# A minibinder for pyridoxal phosphate homeostasis protein

The target is pyridoxal phosphate homeostasis protein from Gammaproteobacteria. Its binding site is helical, combining a stretch near the N-terminus with residues much later in the chain.

Target sequence: MIDIEKNYQALQSRIQSSLALTGQEESGFTIVAVSKKKSLAEIETAYRLGLNHFGENYVQEAVQKIKSFHHKATWHFIGSIQSNKAKPIAENFDWVHTITRYSIAEKLDKYRPKSMPPLHVCIQIQLHQDDSRNSLPINKLPEMATKVENLPNLKLRGLMGMTRFGASEEERHQSYKTMEMASESLKNNGFEIDTLSMGMSDDLEIAIHNHANMIRIGTALFGPRQ

The starting binder, 80 residues long: MLSPRKYLDILEAIVKFYYKGNERVQKALKKVRDSGENPTIDDLLEVVELAKSVDPDLPFLLKLLEAKLEKQRREERERR

Here is the predicted structure of the unmutated complex.
């Protein structure tokens, strides 16, 4: 039996130690509980522990959960965006982390109801040679950021990145340092961004060392996937 | 710079999570905790050295803590 409360306590200890050693404040730090393939009961347990940010990869599953979950929560879409799913994403989520092409951002903007707050978005940038996720090459970032910032129903919040599966400690450090440098470059060019979405169960300490303020946690909270 | 007490709290959390089954490391840390209100930097580094003797491939957070303790020890010695 997975003990989500015990896992959360251990996770909090890792986060608190990492923030303390790097001189960072807990205020403004966000845990996104990765809830793909988790039951409403598991999400409810996490919510009762104080987690109110949930990350989902699959649109149909996620929309059902969002509509059935009767607590105030912030829903993050962290999966690949299929063009024909842009409308339900734009209508149901609070955040999208996976902008890799302007055409997708444009569709999200088109479908985001003006009655809702702007959709918070991160641009997903490429941190490793494996291109299976179609992440945006870093040299394209300034142009993409400029174009996304001009979309009135989106709010550009920052960057998202993932390290290569099986990456060494040194590789993870370099990847997250690259994220931090890219974010600083955008800020120096006048973008009002405040989010580095990076770090997962195996490497959140390294991500926090490189100033992540939003981590996406599945395994460390809910246990290994089946 | 953090106080030595704060470093002790962090070291305790690291040892509890990464060295759960190692009674030598846990006992050494408890001895430092029990010895008074303010551990020395050297006391904390002794626990780190014991952890290295168990497994020289330290968790990242413990390597970072060691680096911070070593820096603080150097700065204290330079002030003397």
């Amino acid at each position: 039996m997975i003990d989500i409360e015990k896992n959360y306590q251990a996770l909090q200890s890792r986060i608190q130690s990492s923030l303390a050693l790097t001189g960072q404040e807990e205020s403004g730090f966000t845990i996104v509980a990765v809830s793909k393939k988790k039951s409403l009961a598991e999400i409810e347990t996490a919510y009762r522990l104080g987690l109110n940010h949930f990350g989902e990869n699959y649109v149909q599953e996620a929309v059902q959960k969002i509509k059935s979950f009767h607590h105030k929560a912030t829903w993050h879409f962290i999966g690949s965006i299929q063009s024909n799913k842009a409308k339900p994403i734009a209508e149901n989520f609070d955040w999208v982390h996976t902008i890799t092409r302007y055409s997708i951002a444009e569709k999200l903007d088109k479908y985001r109801p003006k009655s809702m707050p702007p959709l918070h978005v991160c641009i997903q940038i490429q941190l490793h040679q494996d291109d299976s996720r179609n992440s945006l090459p870093i040299n394209k970032l300034p142009e993409m950021a400029t174009k996304v910032e001009n979309l009135p129903n989106l709010k550009l919040r920052g960057l998202m990145g993932m390290t290569r599966f099986g990456a060494s400690e040194e590789e993870r450090h370099q990847s997250y340092k690259t994220m931090e440098m890219a974010s600083e470059s955008l800020k120096n060019n006048g973008f009002e961004i405040d989010t580095l979405s990076m770090g997962m169960s195996d490497d959140l300490e390294i991500a926090i060392h490189n100033h992540a303020n939003m981590i996406r946690i599945g395994t460390a909270l809910f246990g290994p996937r089946q | 710079m953090l106080s030595p007490r704060k470093y002790l709290d962090i070291l305790e959390a690291i040892v509890k999570f990464y060295y759960k089954g190692n009674e030598r490391v846990q006992k050494a840390l408890k001895k430092v905790r029990d010895s008074g209100e303010n551990p020395t930097i050297d006391d904390l580094l002794e626990v780190v050295e014991l952890a290295k003797s168990v497994d020289p491939d330290l968790p990242f957070l413990l390597k970072l803590l060691e680096a911070k303790l070593e820096k603080q020890r150097r700065e204290e010695r330079e002030r003397r």

All structures and outcomes here are computed, and none comes from a binding experiment. Each variant is made from and compared with the incumbent, the best design so far, and its substitutions carry forward only if it becomes the new incumbent.

## p.Arg73Gln

Binder Arg73, in helix 4, has no lasting contact with the target. What does glutamine do here?

Predicted binding is essentially unchanged. Gln73 also stays clear of the target, which probably explains why the lost charge matters little.

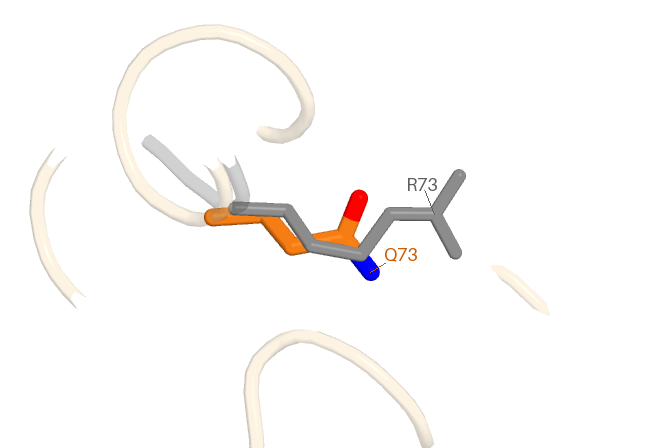
Binder p.Arg73Gln, with the old side chain gray and the new one orange; target residues, blue in close-ups, are too distant to appear. Only one of the repeated predictions is pictured each time, with dashes for its possible hydrogen bonds; the text counts only contacts that most of the models share.

## p.Tyr18His

In helix 1, binder Tyr18 hydrogen-bonds to target Glu205. How does histidine's smaller ring compare?

It scores about level with the incumbent, so tyrosine stays. His18 has no steady partner, while binder Lys68 gains a hydrogen bond to the backbone of target Leu21. The bond to Glu205 seems dispensable, or its loss is offset.

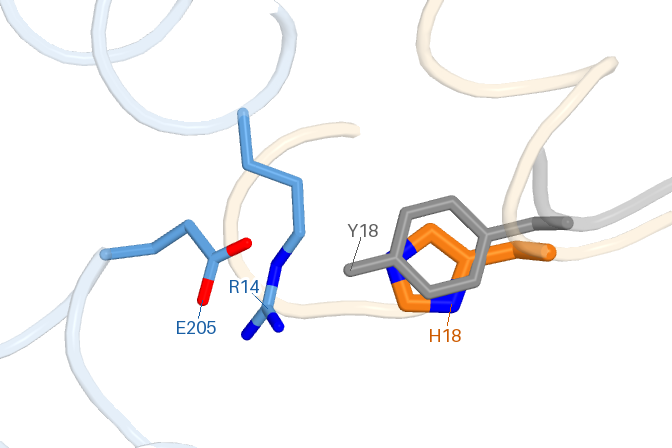
Binder p.Tyr18His with target Arg14 and Glu205.

## p.Ala13Phe

Binder Ala13, in helix 1, only grazes target Ser13 and Ser17. What happens when its methyl group gives way to a large aromatic side chain?

The predicted effect is strongly positive, and this variant becomes the incumbent. Phe13 rests against target Ser13 and Arg14. Binder Ile10 gains contact with target Ser17, while binder Leu61 loses target Ser18. The ring probably covers surface that alanine cannot reach, such as the nonpolar stem of the arginine.

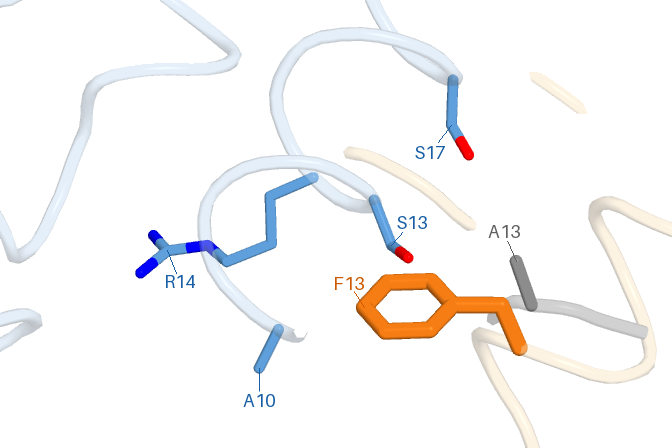
Binder p.Ala13Phe with target Ala10, Ser13, Arg14 and Ser17.

## p.Phe13Lys

Binder Phe13 now lies against target Ser13 and Arg14. How does lysine fare in its place?

It is predicted to weaken binding greatly. Lys13 merely brushes target Ser13, Gln16 and Ser17. Binder Leu2 and Ile10 lose target Ala20 and Ser17, respectively, although binder Leu61 regains target Ser18. Length alone seems insufficient: lysine lacks a flat packing face and brings positive charge near the target's arginine.

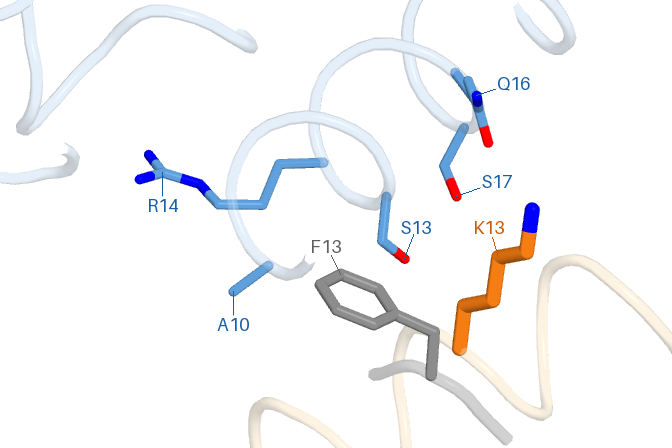
Binder p.Phe13Lys with target Ser13, Arg14, Gln16 and Ser17.

## p.Phe60Val

From helix 4, binder Phe60 contacts target Glu169, Glu205, Ile206 and His209. What follows from shrinking it to valine?

The computed effect is about neutral, and Phe60 stays. Val60 keeps these partners except His209, which binder Leu64 picks up. Binder Phe17, Tyr18 and Leu61 lose their respective interactions with target Arg14, Glu205 and Leu21. A smaller hydrophobic residue apparently suffices, perhaps with its neighbor's help.

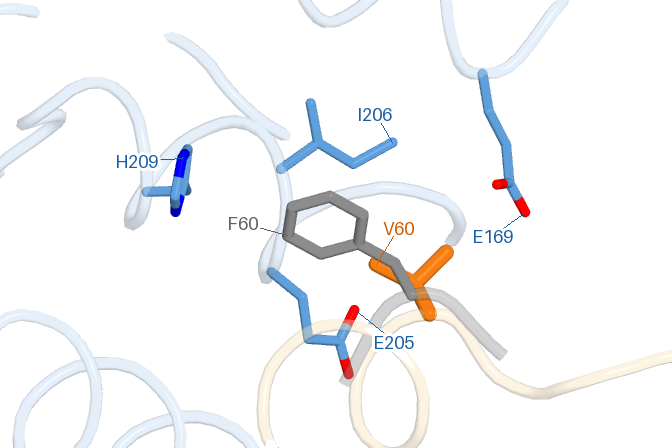
Binder p.Phe60Val with target Glu169, Glu205, Ile206 and His209.

## p.Leu61Gln

Binder Leu61, in helix 4, sits against target Ser17, Leu21 and Glu205. What is the effect of glutamine, similar in size but polar?

The substitution is computed to be highly unfavorable. The binder can no longer be placed reliably, so its new contacts are unknown. Burying an amide without suitable hydrogen-bond partners is a plausible cost.

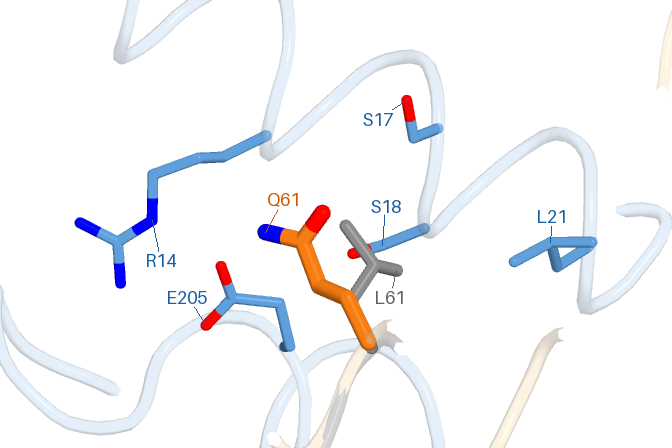
Binder p.Leu61Gln, overlaid on the incumbent's pose, with target Ser17, Leu21 and Glu205.

## p.Ile10Arg

Binder Ile10, in helix 1, meets target Ser17 and Leu21. How does arginine perform there?

This variant scores far below the incumbent, and its bound position is uncertain. A long, charged side chain is probably a poor match for the target's nonpolar leucine.

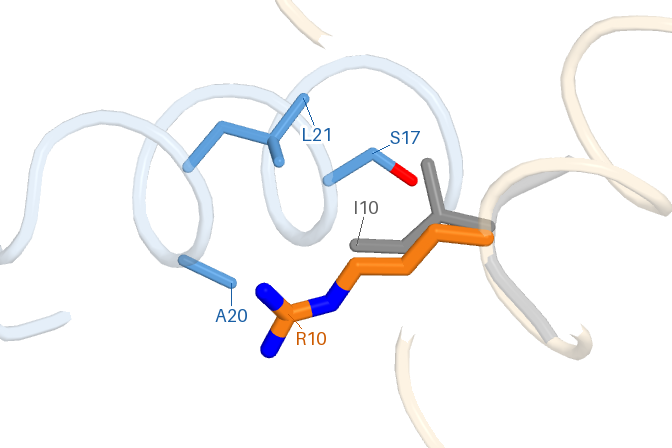
Binder p.Ile10Arg, overlaid on the incumbent's pose, with target Ser17, Ala20 and Leu21.

## p.Leu64Met

Binder Leu64, in helix 4, touches target Leu21. What comes of exchanging it for methionine?

The exchange is expected to enhance affinity, giving a new incumbent. Met64 reaches target Ser18 as well as Leu21, though binder Leu61 loses its Leu21 contact. The flexible, unbranched chain may follow this surface more closely while remaining hydrophobic.

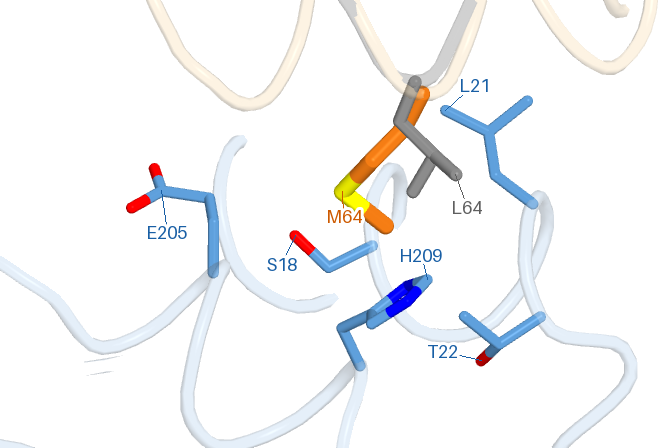
Binder p.Leu64Met with target Ser18, Leu21, Thr22 and His209.

## p.Tyr18Gln and p.Leu44Ala

Binder Tyr18 hydrogen-bonds to target Glu205, whereas binder Leu44, in helix 3, has no steady target partner. What if they become glutamine and alanine?

The predicted effect is strongly negative. Neither new residue holds a target contact. Binder Met64 gains target His209, and binder Phe17 loses target Ala10. Losing the ring at position 18 could matter, as could looser packing within the binder around position 44; the pair cannot separate these explanations.

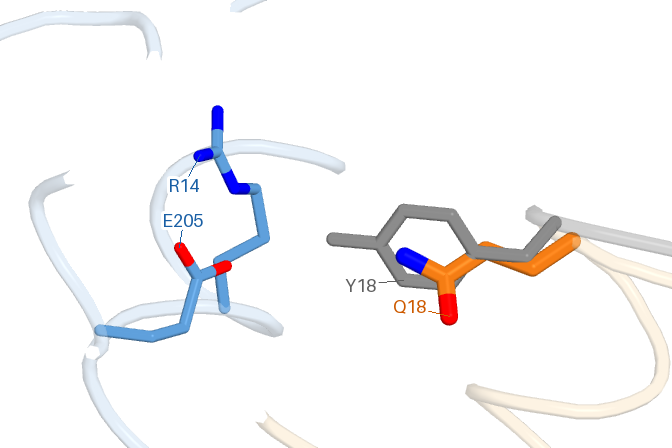
Binder p.Tyr18Gln with target Arg14 and Glu205.

## p.Lys68Asp

Binder Lys68, in helix 4, leans on target Leu21. What does a short, acidic replacement do?

Aspartate is expected to reduce affinity sharply, and no dependable bound arrangement emerges. Lysine's methylene groups probably supply nonpolar packing that aspartate cannot, though the charge reversal may also contribute.

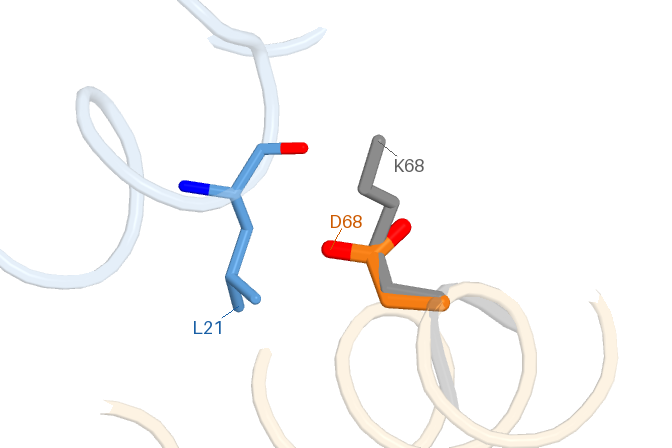
Binder p.Lys68Asp, overlaid on the incumbent's pose, with target Leu21.

## p.Leu61Lys and p.Lys68Ala

Binder Leu61 now contacts target Ser17 and Glu205, and binder Lys68 contacts target Leu21. How does lysine at 61 with alanine at 68 compare?

Together they score far below the incumbent, leaving the binder's placement unresolved. Lysine might in principle pair with Glu205, but burying its charge could be costly, and alanine may fall short of Leu21. Either or both could be responsible.

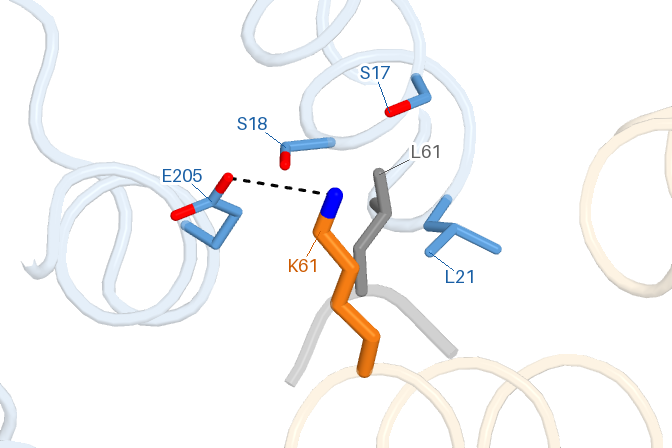
Binder p.Leu61Lys with target Ser17, Ser18, Leu21 and Glu205.

## p.Phe13Lys and p.Phe60Tyr

Binder Phe13 covers target Ser13 and Arg14, while binder Phe60 meets target Glu169, Glu205, Ile206 and His209. What is the net effect of lysine at 13 and tyrosine at 60?

The combination is computed to be unfavorable. Tyr60 keeps phenylalanine's partners and adds a hydrogen bond to His209, but Lys13 only skims the target. Binder Ile10 and Phe17 lose target Ser17 and Ala10, respectively; binder Met64 gains target His209, and binder Lys68 bonds to the target's Leu21 backbone. Given its earlier result alone, Lys13 is the likelier cause.

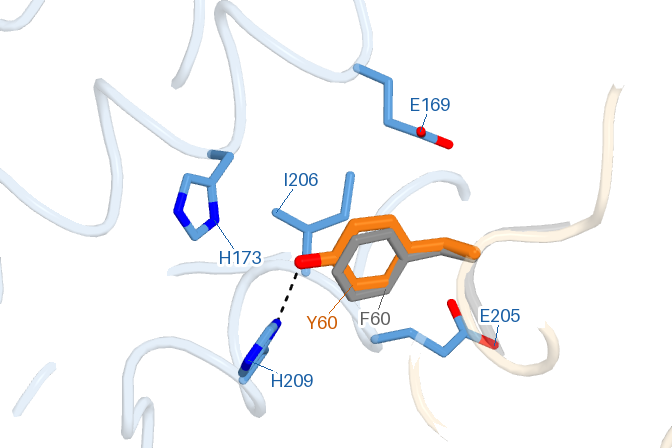
Binder p.Phe60Tyr with target Glu169, Glu205, Ile206 and His209.

## p.Ile41Tyr and p.Phe60Tyr

Binder Ile41, in helix 3, has no lasting target contact, and binder Phe60 still meets target Glu169, Glu205, Ile206 and His209. What happens when both become tyrosine?

The pair is predicted to strengthen binding, and both substitutions enter the incumbent. Tyr60 again preserves the packing and hydrogen-bonds to His209, Tyr41 has no steady target partner, and binder Phe13 gains target Ala10. The new hydrogen bond is an appealing explanation, but neither substitution is tested alone, and Tyr41 could act through the binder's fold.

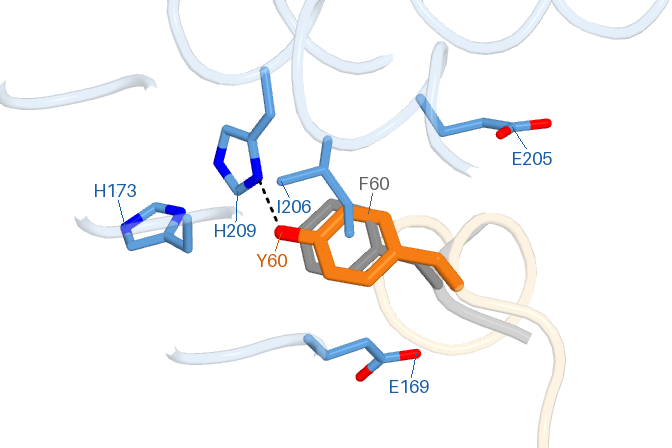
Binder p.Phe60Tyr with target Glu169, His173, Glu205, Ile206 and His209.

## p.Tyr18Ser

In this incumbent, binder Tyr18 makes only glancing contact with target Arg14 and Glu205. What does trimming it to serine do?

The predicted effect is large and negative, with no trustworthy placement of the binder. Such light contacts do not explain the loss. Since histidine is tolerated while the serine and glutamine-containing variants fare badly, a ring here may help shape the binder or its interface.

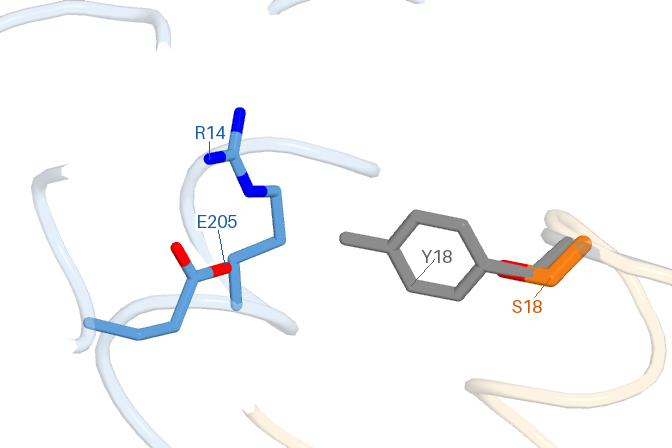
Binder p.Tyr18Ser, overlaid on the incumbent's pose, with target Arg14 and Glu205.

## p.Tyr60Lys

Binder Tyr60 lies among target Glu169, Glu205, Ile206 and His209, hydrogen-bonding to the last. How does lysine fare in this setting?

It is predicted to weaken binding severely, and the complex becomes uncertain. Despite the nearby glutamates, this patch seems to need hydrophobic packing more than an opposite charge, consistent with its tolerance of valine.

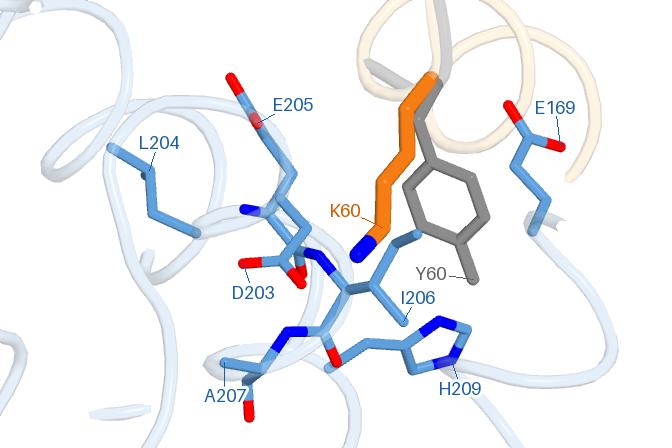
Binder p.Tyr60Lys, overlaid on the incumbent's pose, with target Glu169, Glu205, Ile206 and His209.

## p.Tyr60Ile and p.Leu61Ser

Binder Tyr60 occupies the patch around target Ile206 and His209, and binder Leu61 touches target Ser17 and Glu205. What results from isoleucine and serine in their places?

The variant scores far below the incumbent and yields no reliable contacts. Earlier results cast more suspicion on Ser61, since position 60 accepts valine while 61 tolerates glutamine poorly. Losing tyrosine's ring and hydrogen bond may contribute too.

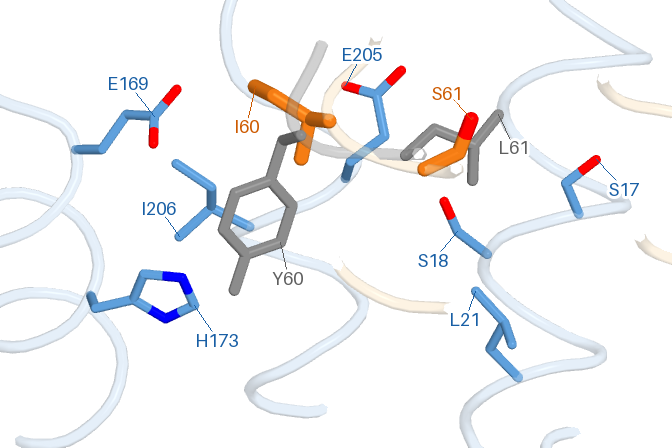
Binder p.Tyr60Ile and p.Leu61Ser with target Ser17, Leu21, Glu169, Glu205 and Ile206.

## p.Glu66Asp

Binder Glu66, in helix 4, has no persistent target partner. What is the effect of shortening it to aspartate?

Expected affinity stays about the same, and the incumbent stands. Asp66 likewise lacks a target partner, while binder Lys63 gains packing against target Glu169. Keeping the charge at a noncontacting position probably disturbs little.

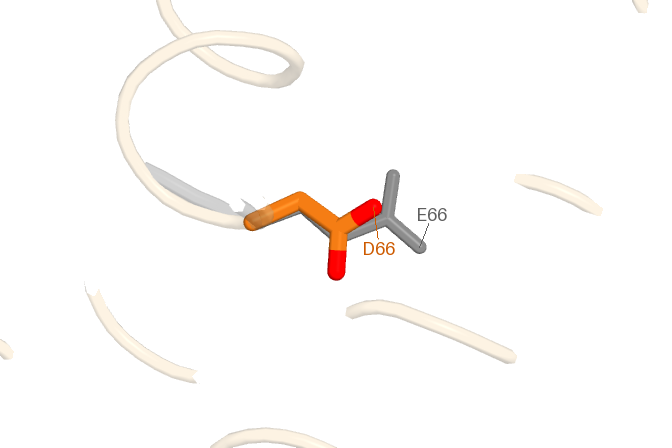
Binder p.Glu66Asp, with no target residue near enough to draw.

## p.Phe17Glu

Binder Phe17, in helix 1, rests on target Ala10. What happens when glutamate replaces it?

The change is computed to be roughly neutral, so Phe17 remains. Glu17 scarcely reaches Ala10, and binder Lys63 gains packing against target Glu169. The ring may be dispensable because binder Phe13 also covers Ala10.

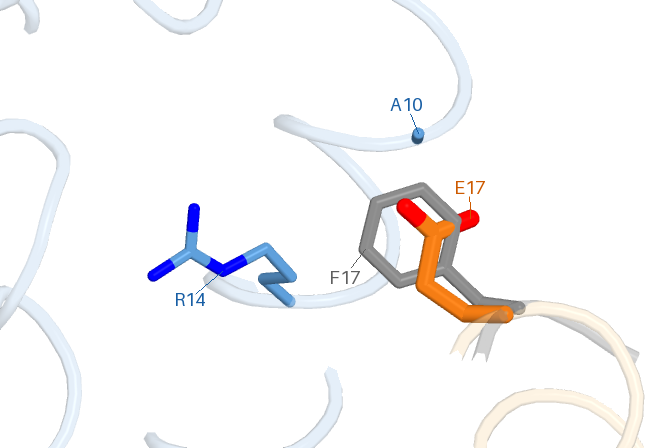
Binder p.Phe17Glu with target Ala10 and Arg14.

## The resulting design and what the target wants

The best design carries p.Ala13Phe, p.Ile41Tyr, p.Phe60Tyr and p.Leu64Met. It scores far above the start, and its interface is predicted with confidence.

Final sequence: MLSPRKYLDILEFIVKFYYKGNERVQKALKKVRDSGENPTYDDLLEVVELAKSVDPDLPYLLKMLEAKLEKQRREERERR

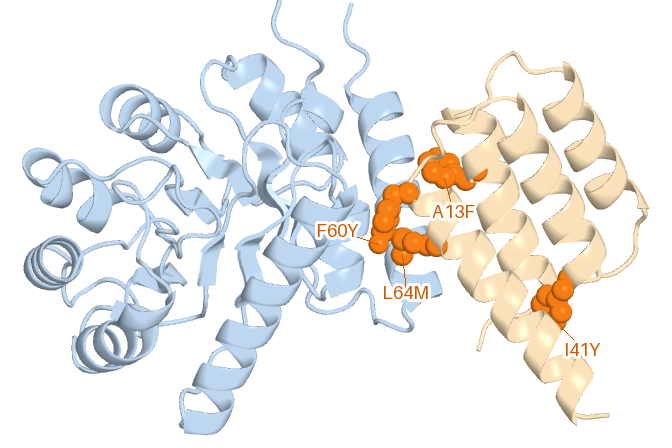
The final complex, with the target pale blue, the binder pale orange and side chains that differ from the start as orange spheres.

The predictions favor largely nonpolar packing from binder helices 1 and 4. Target Leu21 is the hub, surrounded by binder Tyr7, Ile10, Met64, Leu65 and Lys68. Among the residues tried, the preferences are isoleucine at 10, methionine at 64 and lysine's long chain at 68, with leucine nearby at 61. Binder position 13 favors an aromatic ring over target Ala10, Ser13 and Arg14. Position 60 favors a hydrophobic or aromatic residue against target Ile206, with tyrosine also offering a hydrogen bond to target His209. Binder Lys63 adds a salt bridge to target Glu169, though its worth is untested.

The predictions also favor keeping a ring at binder position 18, and they tolerate the substitutions tried at 17, 66 and 73. They argue against positive charge at 10, 13 or 60, polar residues at 61 and aspartate at 68.